The target was a gamma-glutamylcyclotransferase from Gammaproteobacteria. Its site combined a patch of strands, bearing hydrophobic side chains, with a glycine-rich loop and several acidic residues.

Target sequence: MNSLFVYGSLAPGQSNQHLLAELPGSWQPAHVQGRLEQLSRGAAKGYLAIELDDKADEVPGLLFCSKALAGFWPRLDAFEGVAYRRVLTSARLENGSQVEAYVYEINRR

Starting design, a 66-residue minibinder: NNSLRMFLFRLAGRWAAIYVTPDRVSFRLYRRRSSRRTRRLARRLARLAARMPTESMNALLREVSR

In silico complex, binder last:
Amino acid sequence: MNSLFVYGSLAPGQSNQHLLAELPGSWQPAHVQGRLEQLSRGAAKGYLAIELDDKADEVPGLLFCSKALAGFWPRLDAFEGVAYRRVLTSARLENGSQVEAYVYEINRR
Amino acid sequence: NNSLRMFLFRLAGRWAAIYVTPDRVSFRLYRRRSSRRTRRLARRLARLAARMPTESMNALLREVSR
């Protein structure tokens, strides 16, 4: 899988944009269904996290596509840490198409 | 679209996003309905994002989110 839905600090213009800037790729607007919240505890306190829910409103973000992700997932997993888990989701593009992408979702344990 | 930027922030108690590309700026509000005033403010913030350095825009949006 070569796609990542980004909605937080990894996005262009946000505090950790440099991590994905190492990778050649493309960015486009996208949405996933879920709820955003700001984490209140732990090492990830203050960061955004999505809870996926196919009955919820859409959360705006960006779809990052890159073949270089195939070798980069372990580094992203380590960066996001235990507060998040990487799961597959369906993202809606501006043209209405649904595509599969990874997303870092809140890890509620 | 090498210069795509996105800003995610709170506006009027709800999450909002601003997208900036070389050709356009757009925004999205998390809600079925929003007031004319809220949409006007979001549009104004989006136009600023196109002209401001990223650091300055993030600082402004932190104040807006308070």
């Amino acid at each position: 899988m070569n796609s990542l839905f980004v909605y937080g600090s990894l996005a262009p213009g946000q505090s950790n944009q440099h991590l994905l800037a190492e990778l050649p790729g493309s960015w486009q607007p996208a949405h996933v269904q879920g709820r955003l919240e700001q984490l209140s505890r732990g090492a990830a306190k203050g960061y955004l996290a999505i809870e996926l829910d196919d009955k919820a409103d859409e959360v705006p973000g960006l779809l990052f596509c890159s073949k270089a992700l195939a070798g980069f997932w372990p580094r992203l997993d380590a960066f996001e840490g235990v507060a998040y888990r990487r799961v597959l989701t369906s993202a809606r593009l501006e043209n209405g198409s649904q595509v599969e992408a990874y997303v870092y979702e809140i890890n509620r344990r | 679209n090498n210069s795509l930027r996105m800003f995610l922030f709170r506006l009027a108690g709800r999450w909002a996003a601003i997208y900036v590309t070389p050709d356009r700026v757009s925004f999205r509000l998390y809600r079925r309905r929003s007031s004319r005033r809220t949409r006007r403010l979001a549009r104004r913030l989006a136009r600023l994002a196109a002209r401001m350095p990223t650091e300055s825009m993030n600082a402004l949006l932190r104040e807006v989110s308070r």

Every structure and outcome here came from computer prediction, and none was confirmed by experiment.

In the starting model, binder M6, in the first strand, lay against target Y7, G61 and L62, while its backbone hydrogen bonded to target P12 and Q14. Binder L4, L8, W15, A17 and Y19 covered the hydrophobic patch. Binder R28 met target H31, binder Y30 lay along target E58 to P60, and T54 and N58, in the binder's second helix, reached target G13. Each mutant was made from the working design, meaning the best one so far, and compared with it.

W15L+T54A scored below the starting design. W15, in the binder's second strand, had rested on target L36 and L48 and hydrogen bonded to the L36 backbone, while binder T54 had touched target G13. Both replacements were smaller, and leucine has no side-chain hydrogen bond donor. However, the mutant could not be placed reliably on the target, and neither substitution could be blamed individually.

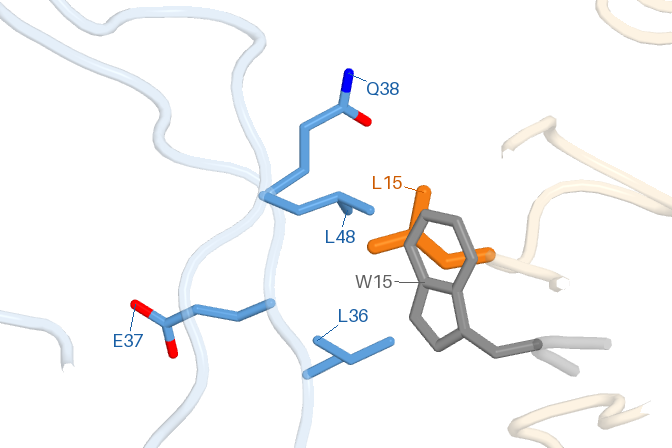
W15L near target L36, E37, Q38 and L48, with the old side chain gray, the new one orange and target residues blue. Dashes in these pictures mark polar contacts in a single prediction; the discussion ignores those that don't recur across predictions.

L4I+W15R was disfavored by the calculation. Binder L4, in a loop, had contacted target W27 and L62, and isoleucine kept its hydrophobic character. Arginine at binder position 15 was the more drastic change, bringing a charge to a position that faced target leucines. That mismatch was a plausible cause, but no dependable complex emerged to show it.

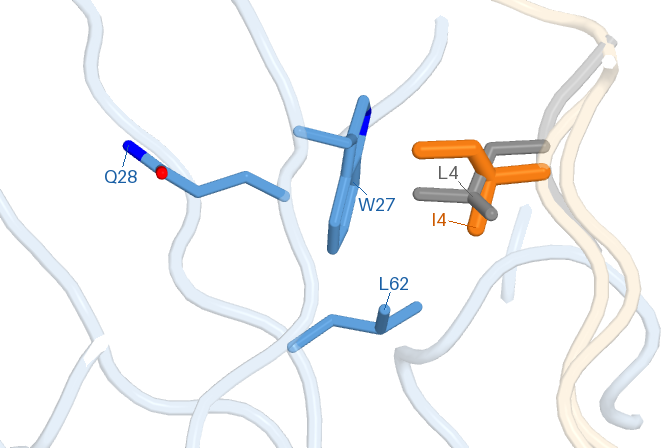
L4I beside target W27, Q28 and L62.

With R28W+N58Q, the modelled interface deteriorated. R28, in the binder's third strand, had hydrogen bonded to target H31, and binder N58 to the backbone of target G13. A rigid indole and a longer amide might each have upset these bonds, although the mutant's position was too uncertain to tell.

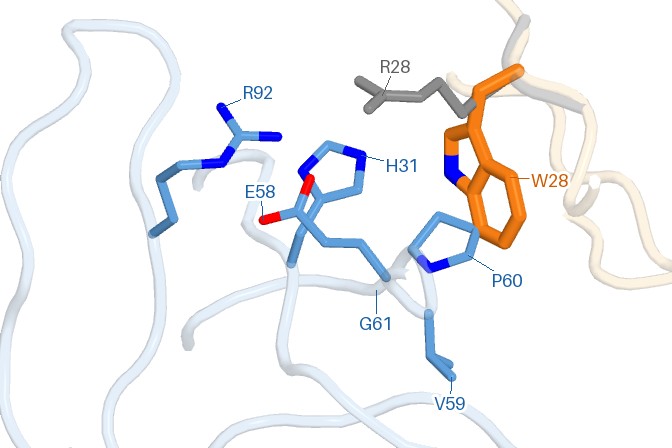
R28W, with the mutant laid onto the earlier design's pose, near target H31, E58 to G61, and R92.

N1Q+T54H scored below the working design. N1, at the binder's amino terminus, had made no lasting contact, whereas binder T54 had sat against target G13. Packing on glycine means approaching the main chain closely, so an imidazole ring may have fitted poorly. The prediction offered no trustworthy arrangement in which to check this.

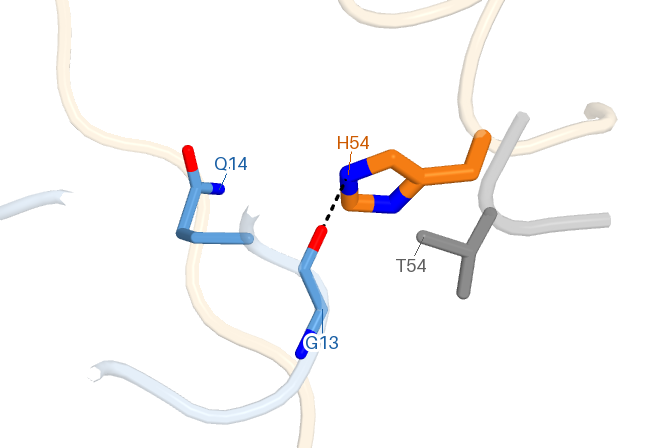
T54H next to target G13 and Q14.

Y19L+Y30I scored about level with the working design and was not kept. In the binder's second strand, L19 still touched target P29 and L62 but lacked the tyrosine's hydrogen bond to the target G61 backbone. Binder loop residue I30 kept target V59 and P60 while losing E58, and binder M6 lost target Y7. Either these contacts mattered little here, or a gain from one substitution offset a loss from the other.

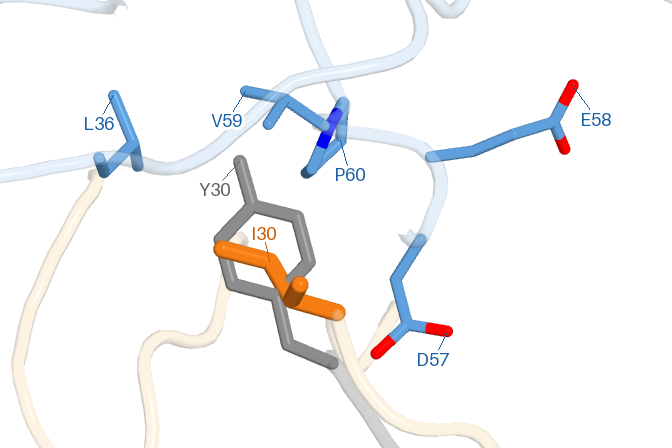
Y30I with target L36 and D57 to P60.

Y30F alone left the result essentially unchanged, so the starting design stayed in place. Without the hydroxyl, the ring lay against target D57 and E58 instead of E58, V59 and P60. This suggested that neither the hydroxyl nor the ring's exact resting place was important.

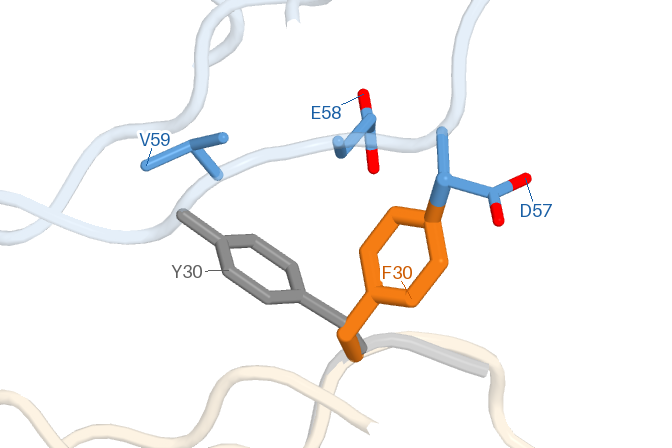
Y30F, with the old binder laid onto the new pose, beside target D57, E58 and V59.

The calculation disfavored T54Y. Threonine had fitted against target G13, and with tyrosine the binder had no well-defined placement. Because this substitution came alone, the loss belonged to binder position 54, supporting the inference that a large ring suited this part of the target loop poorly.

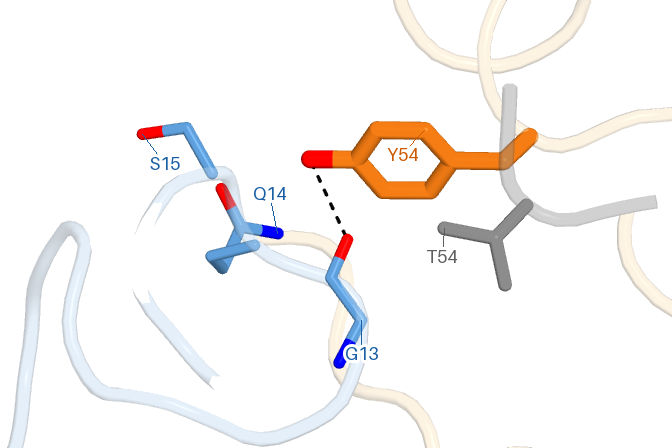
T54Y near target G13, Q14 and S15.

M6T+R24G scored below the working design. Binder M6 had reached target Y7, G61 and L62, while R24, in the binder's third strand, had only grazed target E94. Short, polar threonine probably could not fill methionine's place, and glycine may also have loosened the strand. The model was too uncertain to separate these explanations.

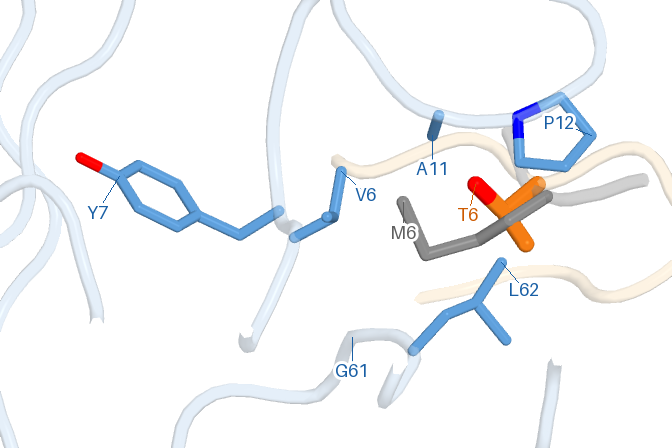
M6T among target V6, Y7, A11, P12, G61 and L62.

L4I+Y30S scored far above the starting design and became the working design. Binder I4 kept target W27 but left L62. Binder S30 gave up the ring's packing along target E58 to P60 and instead touched and hydrogen bonded to target D57. Elsewhere, the backbone of binder R31 also bonded to target D57, binder R5 met target P12, and binder Y19 settled against target G61. A small polar residue may have let the loop sit closer to the acidic stretch, though the two substitutions shared the credit.

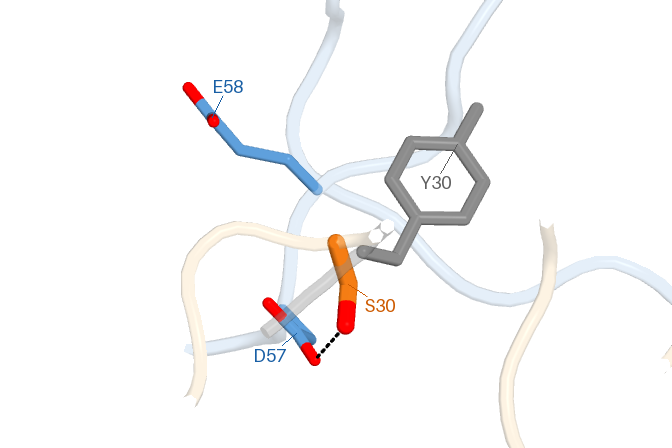
Y30S, with the old binder laid onto the new pose, next to target D57 and E58.

T54D improved the modelled interface and was carried forward. Aspartate touched target G13 just as threonine had, and binder I4 gained a contact with target P29. The benefit belonged to this single substitution, but the local contacts did not explain it.

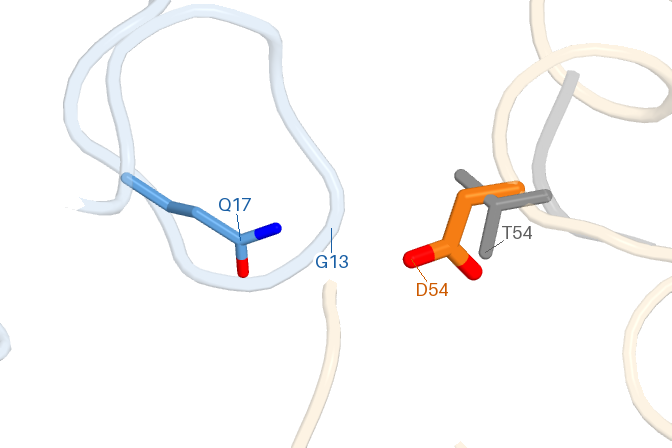
T54D with target G13 and Q17.

Y19F+L29T+R31V was strongly disfavored. Binder F19 retained the packing on target P29, G61 and L62 but could not hydrogen bond to the G61 backbone. Replacing binder R31 removed a salt bridge with target E58 and the backbone bond to target D57, whereas binder L29 had only brushed target H31. Binder S30 also lost target D57, and binder L8 lost target Y7. The missing polar bonds were a likely cause, with their individual shares unknown.

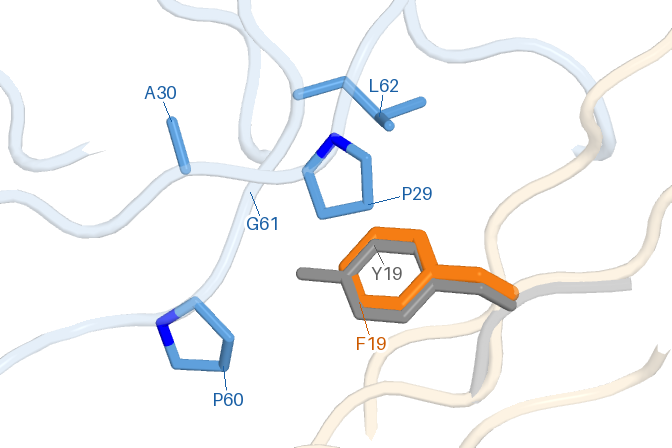
Y19F near target P29, A30 and P60 to L62.

The modelled interface deteriorated sharply with F7Q+S30H, which had no reliable docking position. F7, in the binder's first strand, had made only glancing contact with target G13 and Q14, while binder S30 had bonded to target D57. Histidine may have been too bulky for the serine's place, though losing the phenylalanine could also have disturbed the binder's own fold.

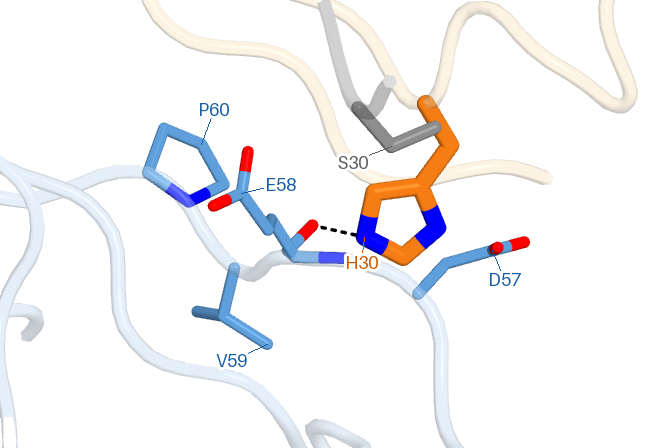
S30H alongside target D57 to P60.

S3T+S30Y scored far below the working design. Binder position 3 made no steady contact before or after. The restored tyrosine lay on target D57, E58 and V59 and hydrogen bonded to the E58 backbone, but the bonds from binder S30 and R31 to target D57 disappeared. Broader packing thus did not ensure a better result, and the reversal pointed to serine as a likely source of the earlier gain.

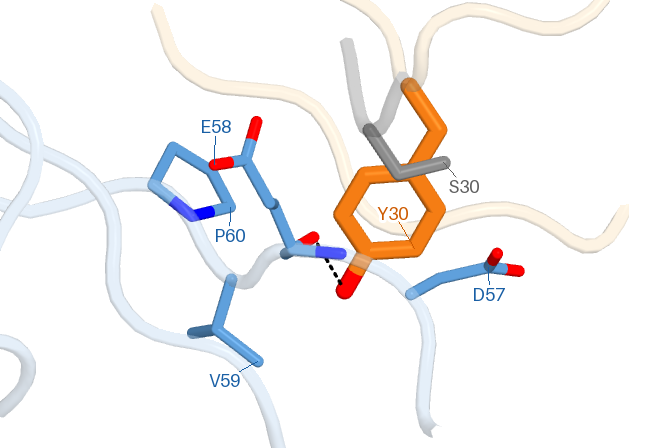
S30Y beside target D57 to P60.

A12P+W15L was favored by the calculation, and both substitutions were kept. Binder L15 held on to target L36 and exchanged L48 for V59 and P60, all suitable partners for an aliphatic side chain. Binder P12 made no steady contact but may have stiffened its loop, and binder R10 gained a hydrogen bond to the target L36 backbone. Binder S30 and R31 lost their bonds to target D57, so those bonds were evidently dispensable here. W15L had been disfavored alongside T54A, a reminder that an outcome belongs to the whole combination and its background.

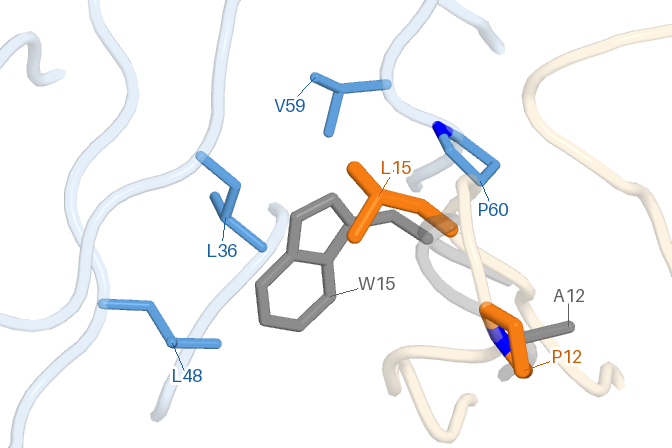
W15L and A12P with target L36, L48, V59 and P60.

N1D+L41R fell far below the working design and gave no credible bound arrangement. Binder N1 had only skimmed target L23, G25 and W27, and L41, in the binder's first helix, had no steady target contact. The interface therefore offered little explanation. One possibility was that replacing leucine with a charged residue disrupted packing within the binder.

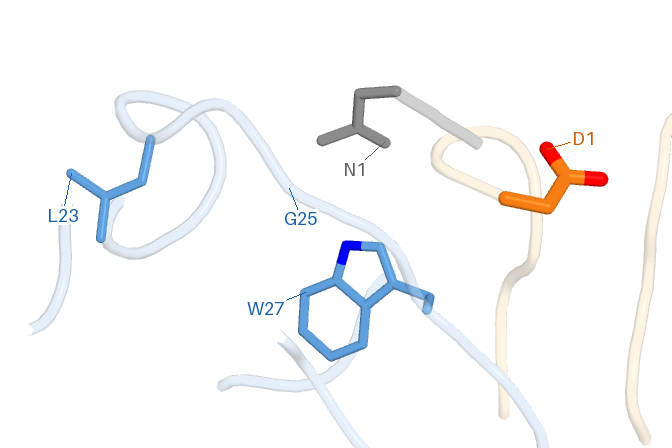
N1D, with the mutant laid onto the earlier design's pose, near target L23, G25 and W27.

With Y19F+D54L, the modelled interface deteriorated greatly. Binder F19 again kept its packing and lost the hydrogen bond to target G61. Binder L54 still touched target G13, but binder N58 lost its bond to that glycine and binder R5 left target P12, although binder M6 gained target A11. Both substitutions removed polar groups, and either could have been responsible.

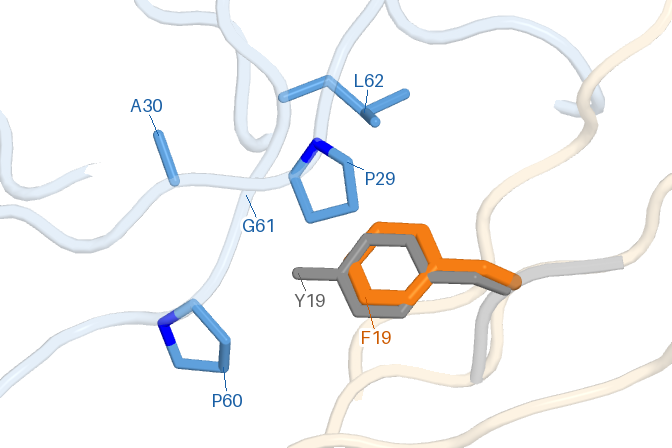
Y19F against target P29, A30 and P60 to L62.

N1D+S3G+L8P scored above the working design and replaced it. Binder D1 only grazed target G25 and W27, and position 3 still had no steady contact. In the binder's first strand, L8 had touched target Y7, L36 and P60, whereas P8 rested on target Q14. Binder M6 gained target A11, while binder R10 lost its bond to target L36 and binder D54 left target G13. Proline may have favored a useful backbone shape, but the contacts did not clearly account for the gain. The tolerance of N1D here cast suspicion on L41R in the earlier pair.

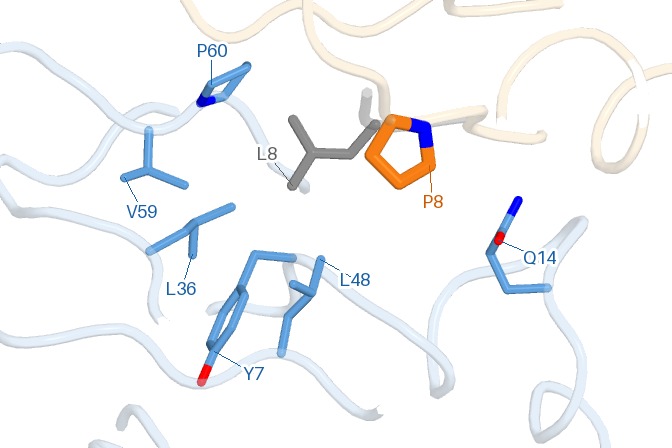
L8P among target Y7, Q14, L36, L48, V59 and P60.

R5N was heavily disfavored by the calculation. R5, in the binder's first strand, had leaned on target P12, and the mutant could not be positioned with confidence. Arginine's long aliphatic stem can pack against a proline ring, whereas asparagine is shorter and less suited to strands. Either difference might have unsettled neighboring binder M6.

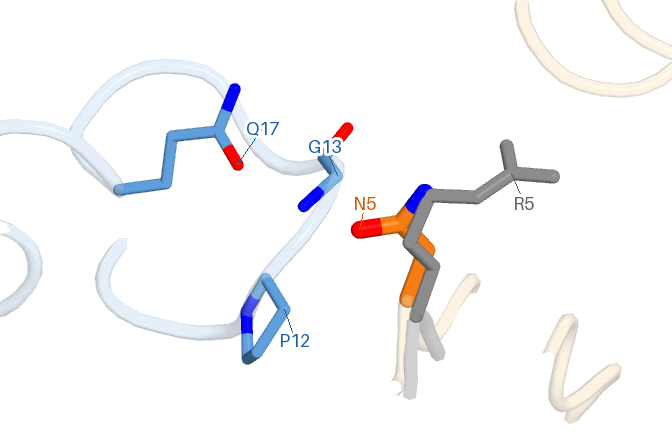
R5N near target P12, G13 and Q17.

The best design overall carried N1D+S3G+L4I+L8P+A12P+W15L+Y30S+T54D. It scored far above the start, and its interface was predicted with confidence.

Final sequence: DNGIRMFPFRLPGRLAAIYVTPDRVSFRLSRRRSSRRTRRLARRLARLAARMPDESMNALLREVSR

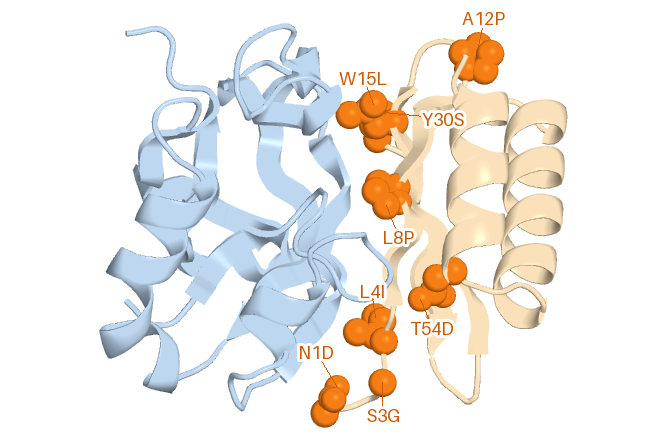
The whole final complex, with the target pale blue, the binder pale orange and side chains that differ from the start as orange spheres.

The predictions favored a binder with a hydrophobic center and polar bonds around it. Binder M6 supplied a long nonpolar side chain for target Y7, A11, G61 and L62, along with backbone bonds to target P12 and Q14, and binder R5 lay on target P12. Binder I4, L15 and A17 offered aliphatic side chains to target W27, P29, L36, V59, P60 and L62. Tyrosine appeared the safest choice at binder position 19, where it both packed and bonded to the target G61 backbone, although leucine was tolerated in one pair.

Around this center, the calculation favored aspartate at binder position 54 and designs with a small serine at position 30, whose backbone finally paired with that of target E58. Binder R28 and R31 formed salt bridges with target E94 and D57, respectively, while binder N2 hydrogen bonded to target W27 and binder N58 to target G13 and Q14. Prolines at binder positions 8 and 12 were favored within combinations and never tested alone. The clearest binder substitutions to avoid were R5N and T54Y, each disfavored by itself. Combined mutants also cautioned, less directly, against shortening M6, removing the Y19 hydroxyl, replacing R28, R31 or N58, returning a ring to position 30, and putting a charge at position 15 or 41.